# Designing a minibinder against a CIA30 family protein

The target is a CIA30 family protein from Rhodobacterales, possibly a single domain of it.

Target sequence: MQSITAFTWRYAADTVMGGVSTGRGWVEDGVLRLQGTVSTANNGGFIQIRADLPHGLSGDAVHLRVRGNGERYFVHLRSIHSTRPWLSYRAGFDTGPEWAEVTLPLGAFSPSRDPLPAQIRAEDVRSIGIVAYGRDHDADVRVSHIGV

The starting minibinder, 93 residues long: MKITKFKRESDGDLASVFAEIEYDGETYYSRLFNLYIDEDSNTYYLYFGVSKDEDDDNGEDGFDFKVENLDVKNPDVIKDLVLKAFEIYLKKR

Predicted structure:
């Protein structure tokens, strides 16, 4: 697993097209933090933090060392086959108050729709995001290491 | 040409605007996506897609472009941008 400091992280929220979720994504003391309030108002409903993976993944799973506020979060992957904005692969994970390792096998990621290949290949991955979405809730998730 | 339906939408980490456009007696289904923002330059990187198939309204036939200092909260600004993008689509098809 690599420290999250090996990556360049960018925060985004549904405000990019007029949603009203609030939050921050940043790195502090070697820990990536995504924190805020997700609101579905104005047809929004997400906050996220994302990094490019120009050389893809080296294994058959995404590994995370995480802790959070008991909410469920998602990893979103885009690949060389994600030729349109709506094409991505998604897998969810739960959080607790203590640091834990989470393993998300690539076979457990669901493609958003056709014509994405049913299985995502590690070498084809080009970005990874940590996303809180889909309902009104408070988000507070921390990541120290990612195994890609 | 005119917009006959306009709707903001979110799906997962993806925010978009859907618009139905009437042009030359035909209906087009369009969607404008924000891909990311370069915060240093305040530049919005967007994808605009069009389809004539109501069942595939994400817009398979489209293009990327960028806009500086976009007022995304103002629906009139976004509607104008959609129509400008549609004019580009018509010239390229």
């Amino acid at each position: 697993m690599q420290s999250i400091t090996a990556f360049t992280w960018r925060y985004a929220a549904d405000t990019v097209m007029g949603g009203v979720s609030t939050g921050r994504g940043w790195v502090e003391d070697g820990v990536l933090r995504l924190q805020g309030t997700v609101s579905t108002a104005n047809n929004g409903g997400f906050i996220q933090i994302r990094a490019d993976l120009p050389h893809g993944l080296s294994g058959d799973a995404v590994h995370l060392r995480v802790r959070g506020n008991g909410e469920r979060y998602f990893v979103h992957l885009r690949s060389i086959h994600s030729t349109r904005p709506w094409l991505s692969y998604r897998a969810g994970f739960d959080t607790g108050p203590e640091w834990a390792e989470v393993t998300l096998p690539l076979g457990a990621f669901s493609p958003s729709r056709d014509p994405l290949p049913a299985q995502i290949r590690a070498e084809d991955v080009r970005s990874i995001g940590i996303v809180a979405y889909g309902r009104d809730h408070d988000a507070d998730v921390r990541v120290s290491h990612i195994g890609v | 040409m005119k917009i006959t339906k306009f709707k903001r939408e979110s799906d997962g980490d993806l925010a978009s605007v859907f618009a139905e456009i009437e042009y030359d007696g035909e209906t087009y289904y369009s969607r404008l996506f924000n891909l990311y923002i370069d915060e240093d330059s305040n530049t919005y990187y967007l994808y605009f897609g069009v389809s004539k198939d109501e069942d595939d309204d994400n817009g398979e036939d489209g293009f990327d472009f960028k806009v500086e200092n976009l007022d995304v909260k103002n629906p009139d600004v976004i509607k104008d941008l959609v129509l400008k993008a549609f004019e580009i689509y018509l010239k390229k098809r």

The site on the target includes helical V16 and M17, a loop from N42 to G45, and a strand surface bearing F46, Q48, R50, H76, R90 and V131. Other loops supply R84, P85, W86 and R113. The binder meets this mix of nonpolar surface and positive charge with its strands and loops.

All structures and outcomes here are computed predictions, untested by experiment. Each variant mutates the working design, meaning the best binder so far, and is compared with it.

## 1. R8->Y/G12->D/S16->D

Next to the starting design, this variant is predicted to bind far worse. Binder R8, in strand 1, originally hydrogen-bonds to the backbone of target M17, while binder G12 and S16 only graze the target. The variant cannot be placed reliably, so the damage cannot be traced to one mutation.

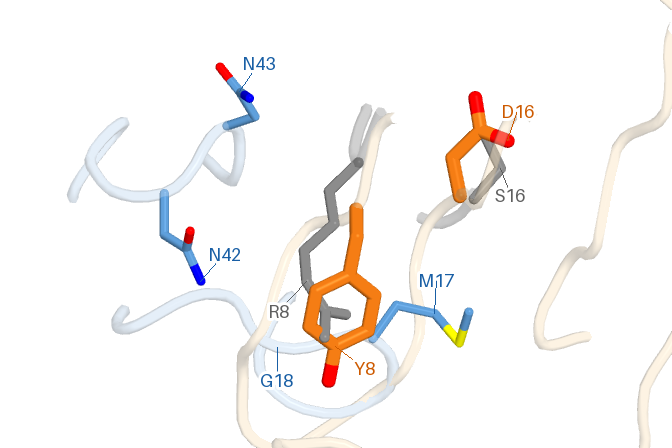
R8->Y/S16->D overlaid on the earlier pose, with old side chains gray, new ones orange, and target M17, G18, N42 and N43 blue. Throughout, dashed lines are the polar contacts of just the one model drawn; the text counts only contacts that most of the models share.

## 2. R8->F/S10->D/L14->D

The thing to know about these mutations is that they weaken the predicted interaction. Binder S10 normally pairs its backbone with that of target N43, and binder L14, in strand 2, rests against target P85 and W86. Aspartate plausibly suits that nonpolar patch poorly, but no dependable pose emerges to show it.

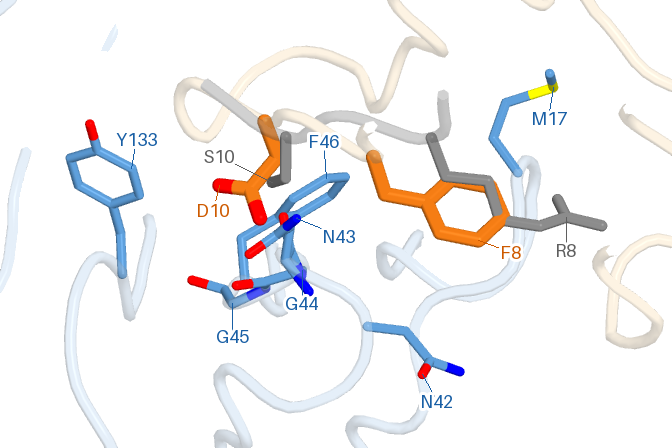
S10->D/R8->F near target M17, N43, G44 and F46.

## 3. E60->L

Evaluated for its effect on predicted binding, E60->L is unfavorable. This strand 5 position keeps its backbone hydrogen bond to target R84 and gains contact with W86. Elsewhere, salt bridges to target R113 appear, but binder Y47 and N58 lose their packing against R84 and W86, respectively. Those losses may outweigh the gains: a new hydrophobic contact need not improve an interface.

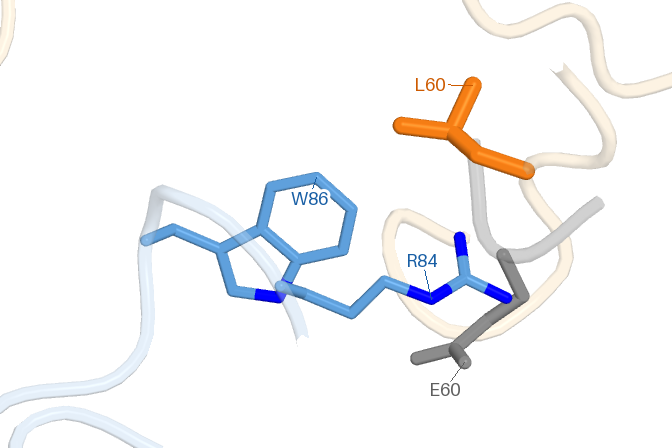
E60->L beside target R84 and W86.

## 4. E9->Y/I37->K/Y44->R

After these mutations, the predicted affinity is far lower. Binder I37, in strand 3, originally lies against target V16, while binder Y44 and E9 skim target V16 and N43, respectively. Two positive charges near a valine could be costly, although the new binding geometry is uncertain.

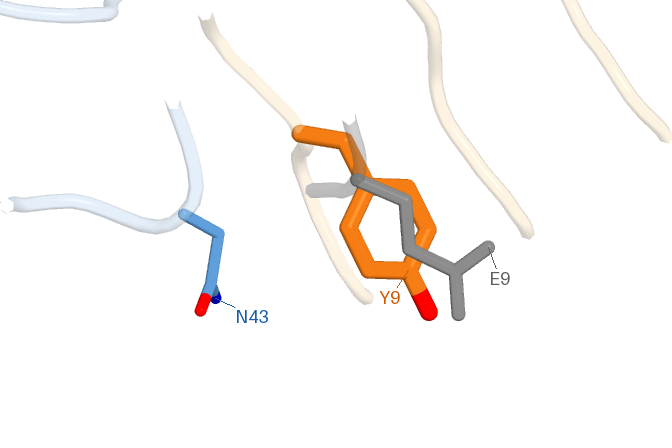
E9->Y overlaid on the earlier pose near target N43.

## 5. S10->N/A15->H/Y44->D

With these mutations, the binder is expected to hold the target less strongly. Binder A15, in strand 2, fits its methyl group against target M17 and F46. Histidine may be too bulky there, but with three changes and no trustworthy pose, that remains an inference.

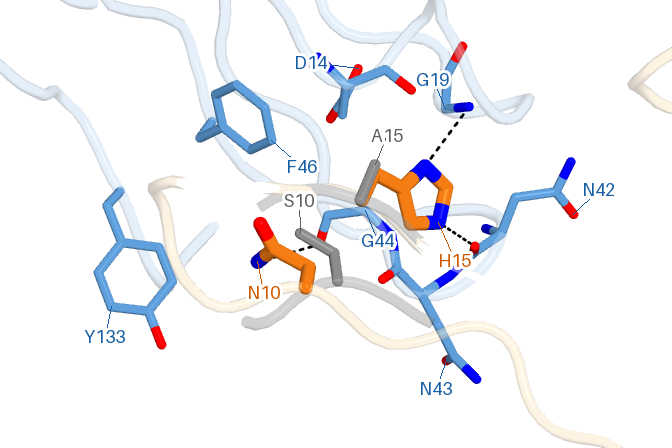
A15->H/S10->N with target D14, N43, G44 and F46.

## 6. S10->T/G49->A/K73->N

The predicted call on this variant: better. Binder T10 hydrogen-bonds to the backbone of target N43 and extends its packing from G44 to F46. In strand 4, A49 reaches target W86, where glycine made no lasting contact, and loop residue N73 brushes target G18.

Two added methyl groups thus meet aromatic rings, a plausible source of the gain, though neither is tested alone. This variant becomes the working design.

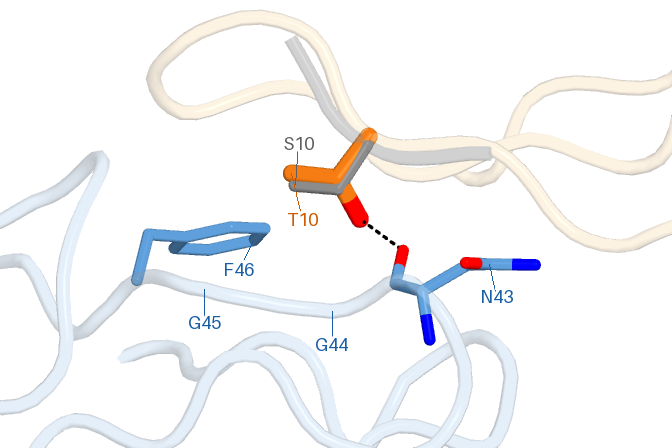
S10->T beside target N43, G44, G45 and F46.

## 7. R8->V/F33->M/N34->K

Compared with the new working design, this variant is predicted to bind far worse. In strand 3, binder F33 normally covers target P85 and W86, while N34 contacts target V16 and M17. Valine also cannot reproduce the side-chain hydrogen bond of binder R8. Several contacts are put at risk together, and no reliable complex results.

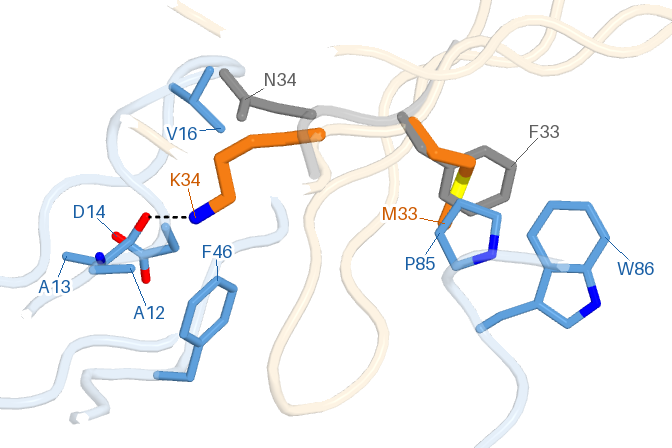
N34->K/F33->M with target V16, F46, P85 and W86.

## 8. I78->L

The point about I78->L is that it strengthens the modelled interaction. Neither residue at this helix 1 position touches the target consistently at this stage. Binder D13 gains contact with target F46, while binder L32 leaves target M17 and N34 loses a hydrogen bond to target V16. These shifts do not clearly explain the gain, which may arise from packing within the binder. L78 is carried forward.

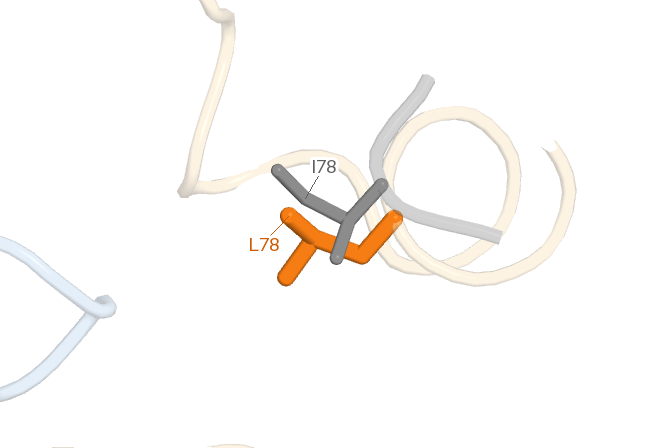
I78->L, with no target residue near enough to draw.

## 9. R8->Y/D11->E/A15->L

For predicted binding, the verdict on this set is strongly unfavorable. Binder D11, in strand 1, forms a salt bridge with target R90 in the working design. Glutamate keeps the charge but lengthens its reach, leucine may crowd target M17 and F46, and the arginine at position 8 is gone. The variant's placement is too uncertain to separate these explanations.

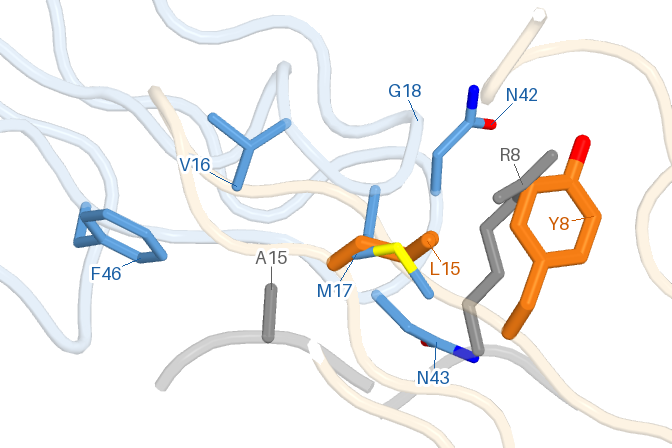
R8->Y/A15->L overlaid on the earlier pose near target M17, G18, N43 and F46.

## 10. A49->S/E60->D/V72->L

After these substitutions, the computed affinity is much lower. Each keeps its partners: binder S49 touches target W86, D60 forms a salt bridge with target R84, and loop residue L72 meets target V16 and M17. Elsewhere, binder D13, V17 and I37 lose contact with target F46, M17 and V16, respectively, while L32 and N34 regain contacts. Conservative changes may disturb the wider fit, but the local contacts do not explain so large a drop.

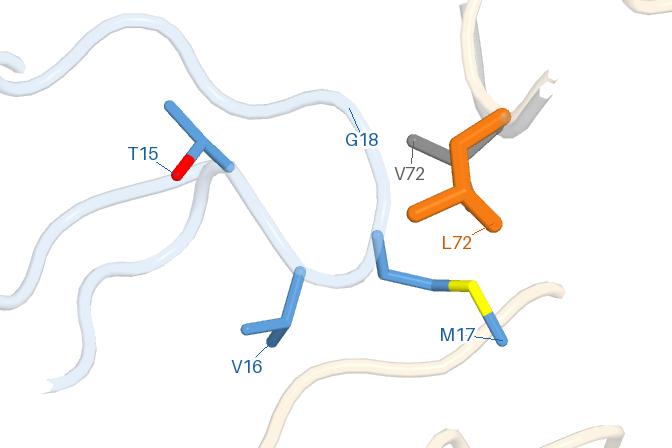
V72->L beside target T15, V16, M17 and G18.

## 11. G12->S/S16->I/E39->K

Mutated this way, the binder is expected to bind far less strongly. Binder G12 sits in a loop skimming target F46, H76, R90 and Y133; S16 grazes target M17, and E39 has no stable partner. As with G12->D, no convincing pose is found. The loop may need glycine's small size or flexibility, but both variants also change position 16.

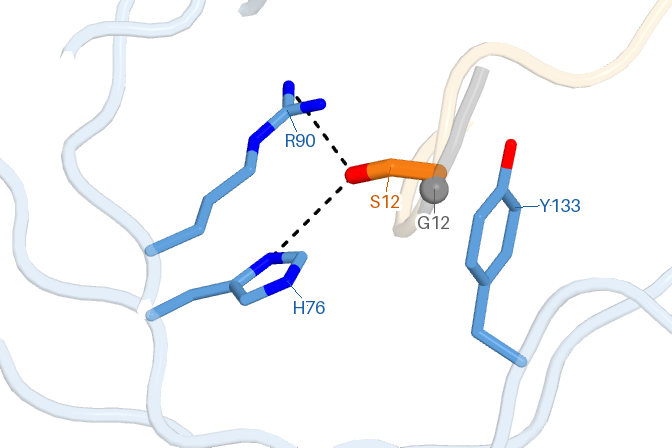
G12->S near target H76, R90 and Y133.

## 12. R8->Y/T10->I/G12->D

The computed call here: far worse. Binder R8 and T10 normally hydrogen-bond to the target backbone at M17 and N43. Isoleucine lacks threonine's hydroxyl, tyrosine lacks arginine's flexible reach, and aspartate adds bulk and charge to the loop. Any could contribute, since the variant's position on the target is unresolved.

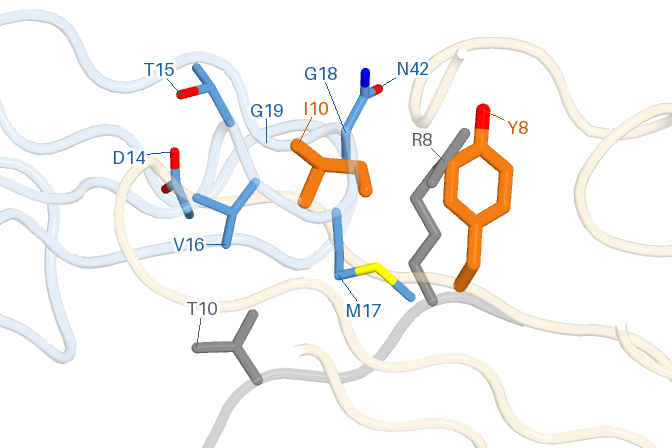
R8->Y/T10->I overlaid on the earlier pose near target V16, M17, G18 and N42.

## 13. D13->H/I37->S/D57->Y

Beside the working design, this variant has far worse predicted binding. Binder loop residue D13 normally forms a salt bridge with target R50, hydrogen-bonds to H76, and nestles against F46, Q48 and V131. Histidine keeps only the H76 interactions. Binder S37 gives up target V16, and Y57 loses the salt bridge to target R113. Removing two acids from an arginine-rich site is a likely part of the cost.

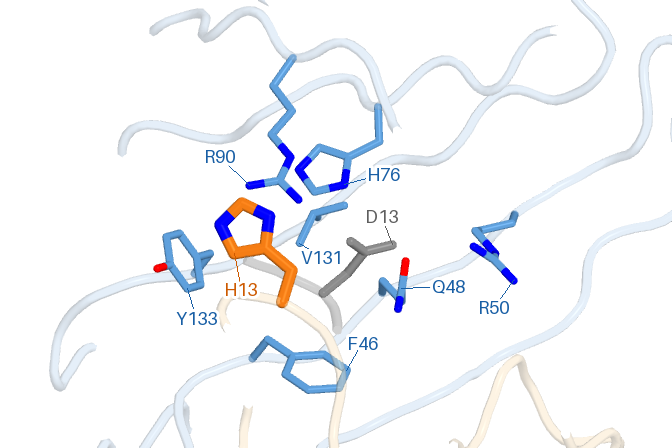
D13->H among target F46, Q48, R50, H76 and V131.

## 14. A15->G/V17->L/D57->L

What matters about this combination is that it greatly weakens the predicted interaction. Binder A15 and V17, both in strand 2, normally lie against target M17. Shrinking one and enlarging the other may spoil that fit, while L57 cannot pair electrostatically with target R113. The new contacts cannot be assigned reliably.

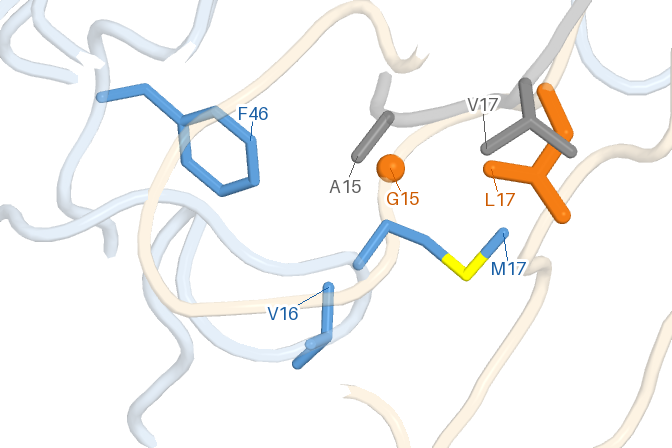
A15->G/V17->L overlaid on the earlier pose near target V16, M17 and F46.

## 15. T10->R/D13->E/Y44->R

Judged on predicted binding, these mutations are unfavorable. Binder E13 retains the aspartate's partners, and the new arginines at positions 10 and 44 hydrogen-bond to the target backbone at G44 and V16. The contacts offer no clear reason for the decline, though added positive charge may be unwelcome near so many target arginines.

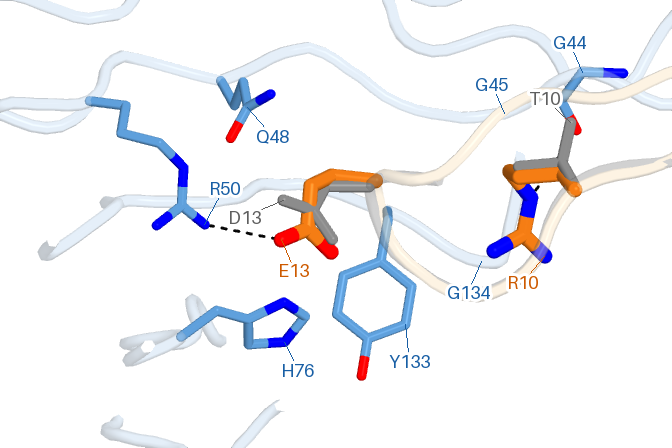
D13->E/T10->R with target G44, G45, Q48, R50 and H76.

## 16. L14->T

After L14->T, the predicted affinity is far lower. Threonine still touches target P85 and adds a hydrogen bond to its backbone, but no longer reaches W86. Binder D13 also loses its hydrogen bond to target H76, and E60 its salt bridge to target R84. This isolated change suggests that leucine's larger nonpolar side chain both covers the patch and steadies other contacts.

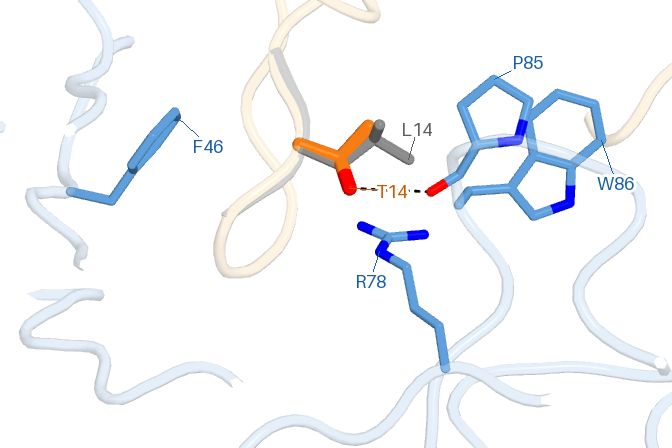
L14->T near target F46, R78, P85 and W86.

## 17. N34->G/S51->F/G59->Y

With these changes, the binder is expected to bind more strongly. Binder positions 51, in strand 4, and 59, in a loop, previously had no persistent target contact. Now F51 and Y59 both press against target W86, and Y59 also lies along and hydrogen-bonds to target R84.

Binder G34 largely releases target V16 and M17, and Y47 loses its hydrogen bond to R84. The new aromatic contacts probably outweigh such losses, although no mutation is isolated. All three enter the working design.

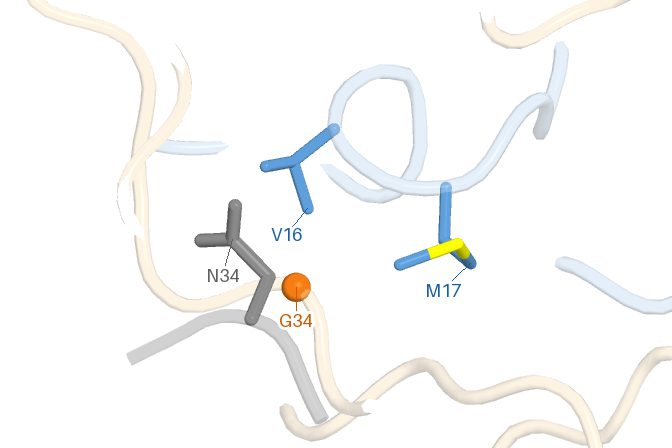
N34->G beside target V16 and M17.

## 18. E9->T/L14->E/G34->M

The predicted call on this set: far worse. Binder E14 keeps contact with target W86 and gains a salt bridge to R90, but loses P85. Binder M34 restores packing against target V16 and M17, while position 9 remains peripheral. Losing leucine is the leading suspect, consistent with L14->T, and the working design stays unchanged.

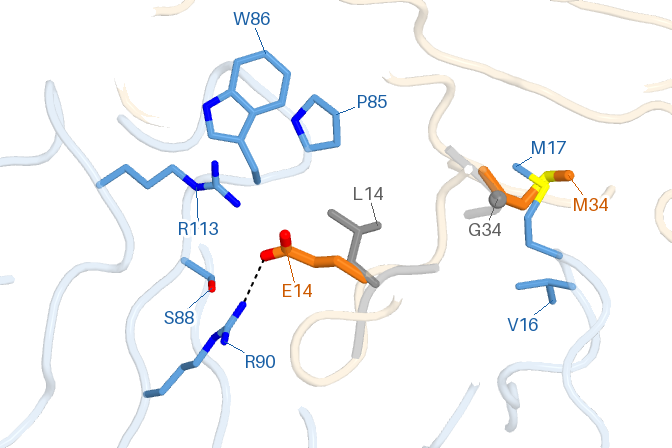
L14->E/G34->M with target V16, M17, P85, W86 and R90.

## What this target wants from a binder

The best design overall is variant 17, carrying S10->T/N34->G/G49->A/S51->F/G59->Y/K73->N/I78->L. It is predicted to bind far better than the start, with a confidently modelled interface.

Final sequence: MKITKFKRETDGDLASVFAEIEYDGETYYSRLFGLYIDEDSNTYYLYFAVFKDEDDDNYEDGFDFKVENLDVNNPDVLKDLVLKAFEIYLKKR

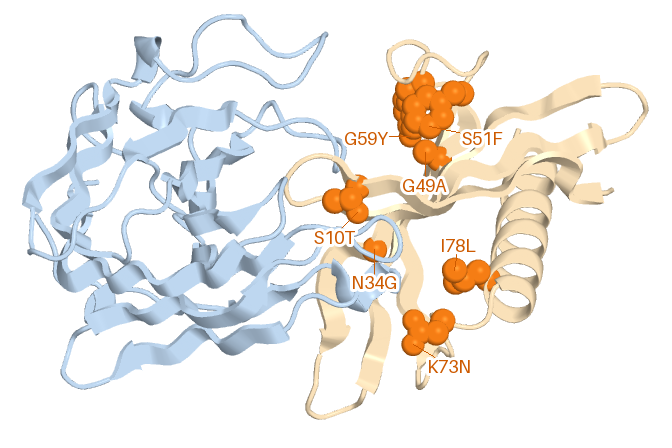
The final complex, with the target pale blue, the binder pale orange, and side chains that differ from the start as orange spheres.

The predictions favor nonpolar and aromatic coverage of target P85 and W86, supplied by binder L14, F33, L35, Y47, A49, F51 and Y59. Leucine at 14 has the most direct support. Around target V16 and M17, they favor closely fitted hydrophobic residues: binder A15, V17, I37, Y44, V72 and L78, which reaches M17 in the final complex.

Among polar contacts, the favored designs keep binder R8 and T10 hydrogen-bonded to the target backbone, and they meet target arginines with acids: D13 with R50, D11 with R90 and R113, and finally D56 with R113.

The predictions argue against polar replacements for binder L14 and against leucine at 60. More tentatively, since these mutations come in groups, they advise against replacing R8 or G12, resizing A15, making I37 polar, or removing the acids that face the target's arginines.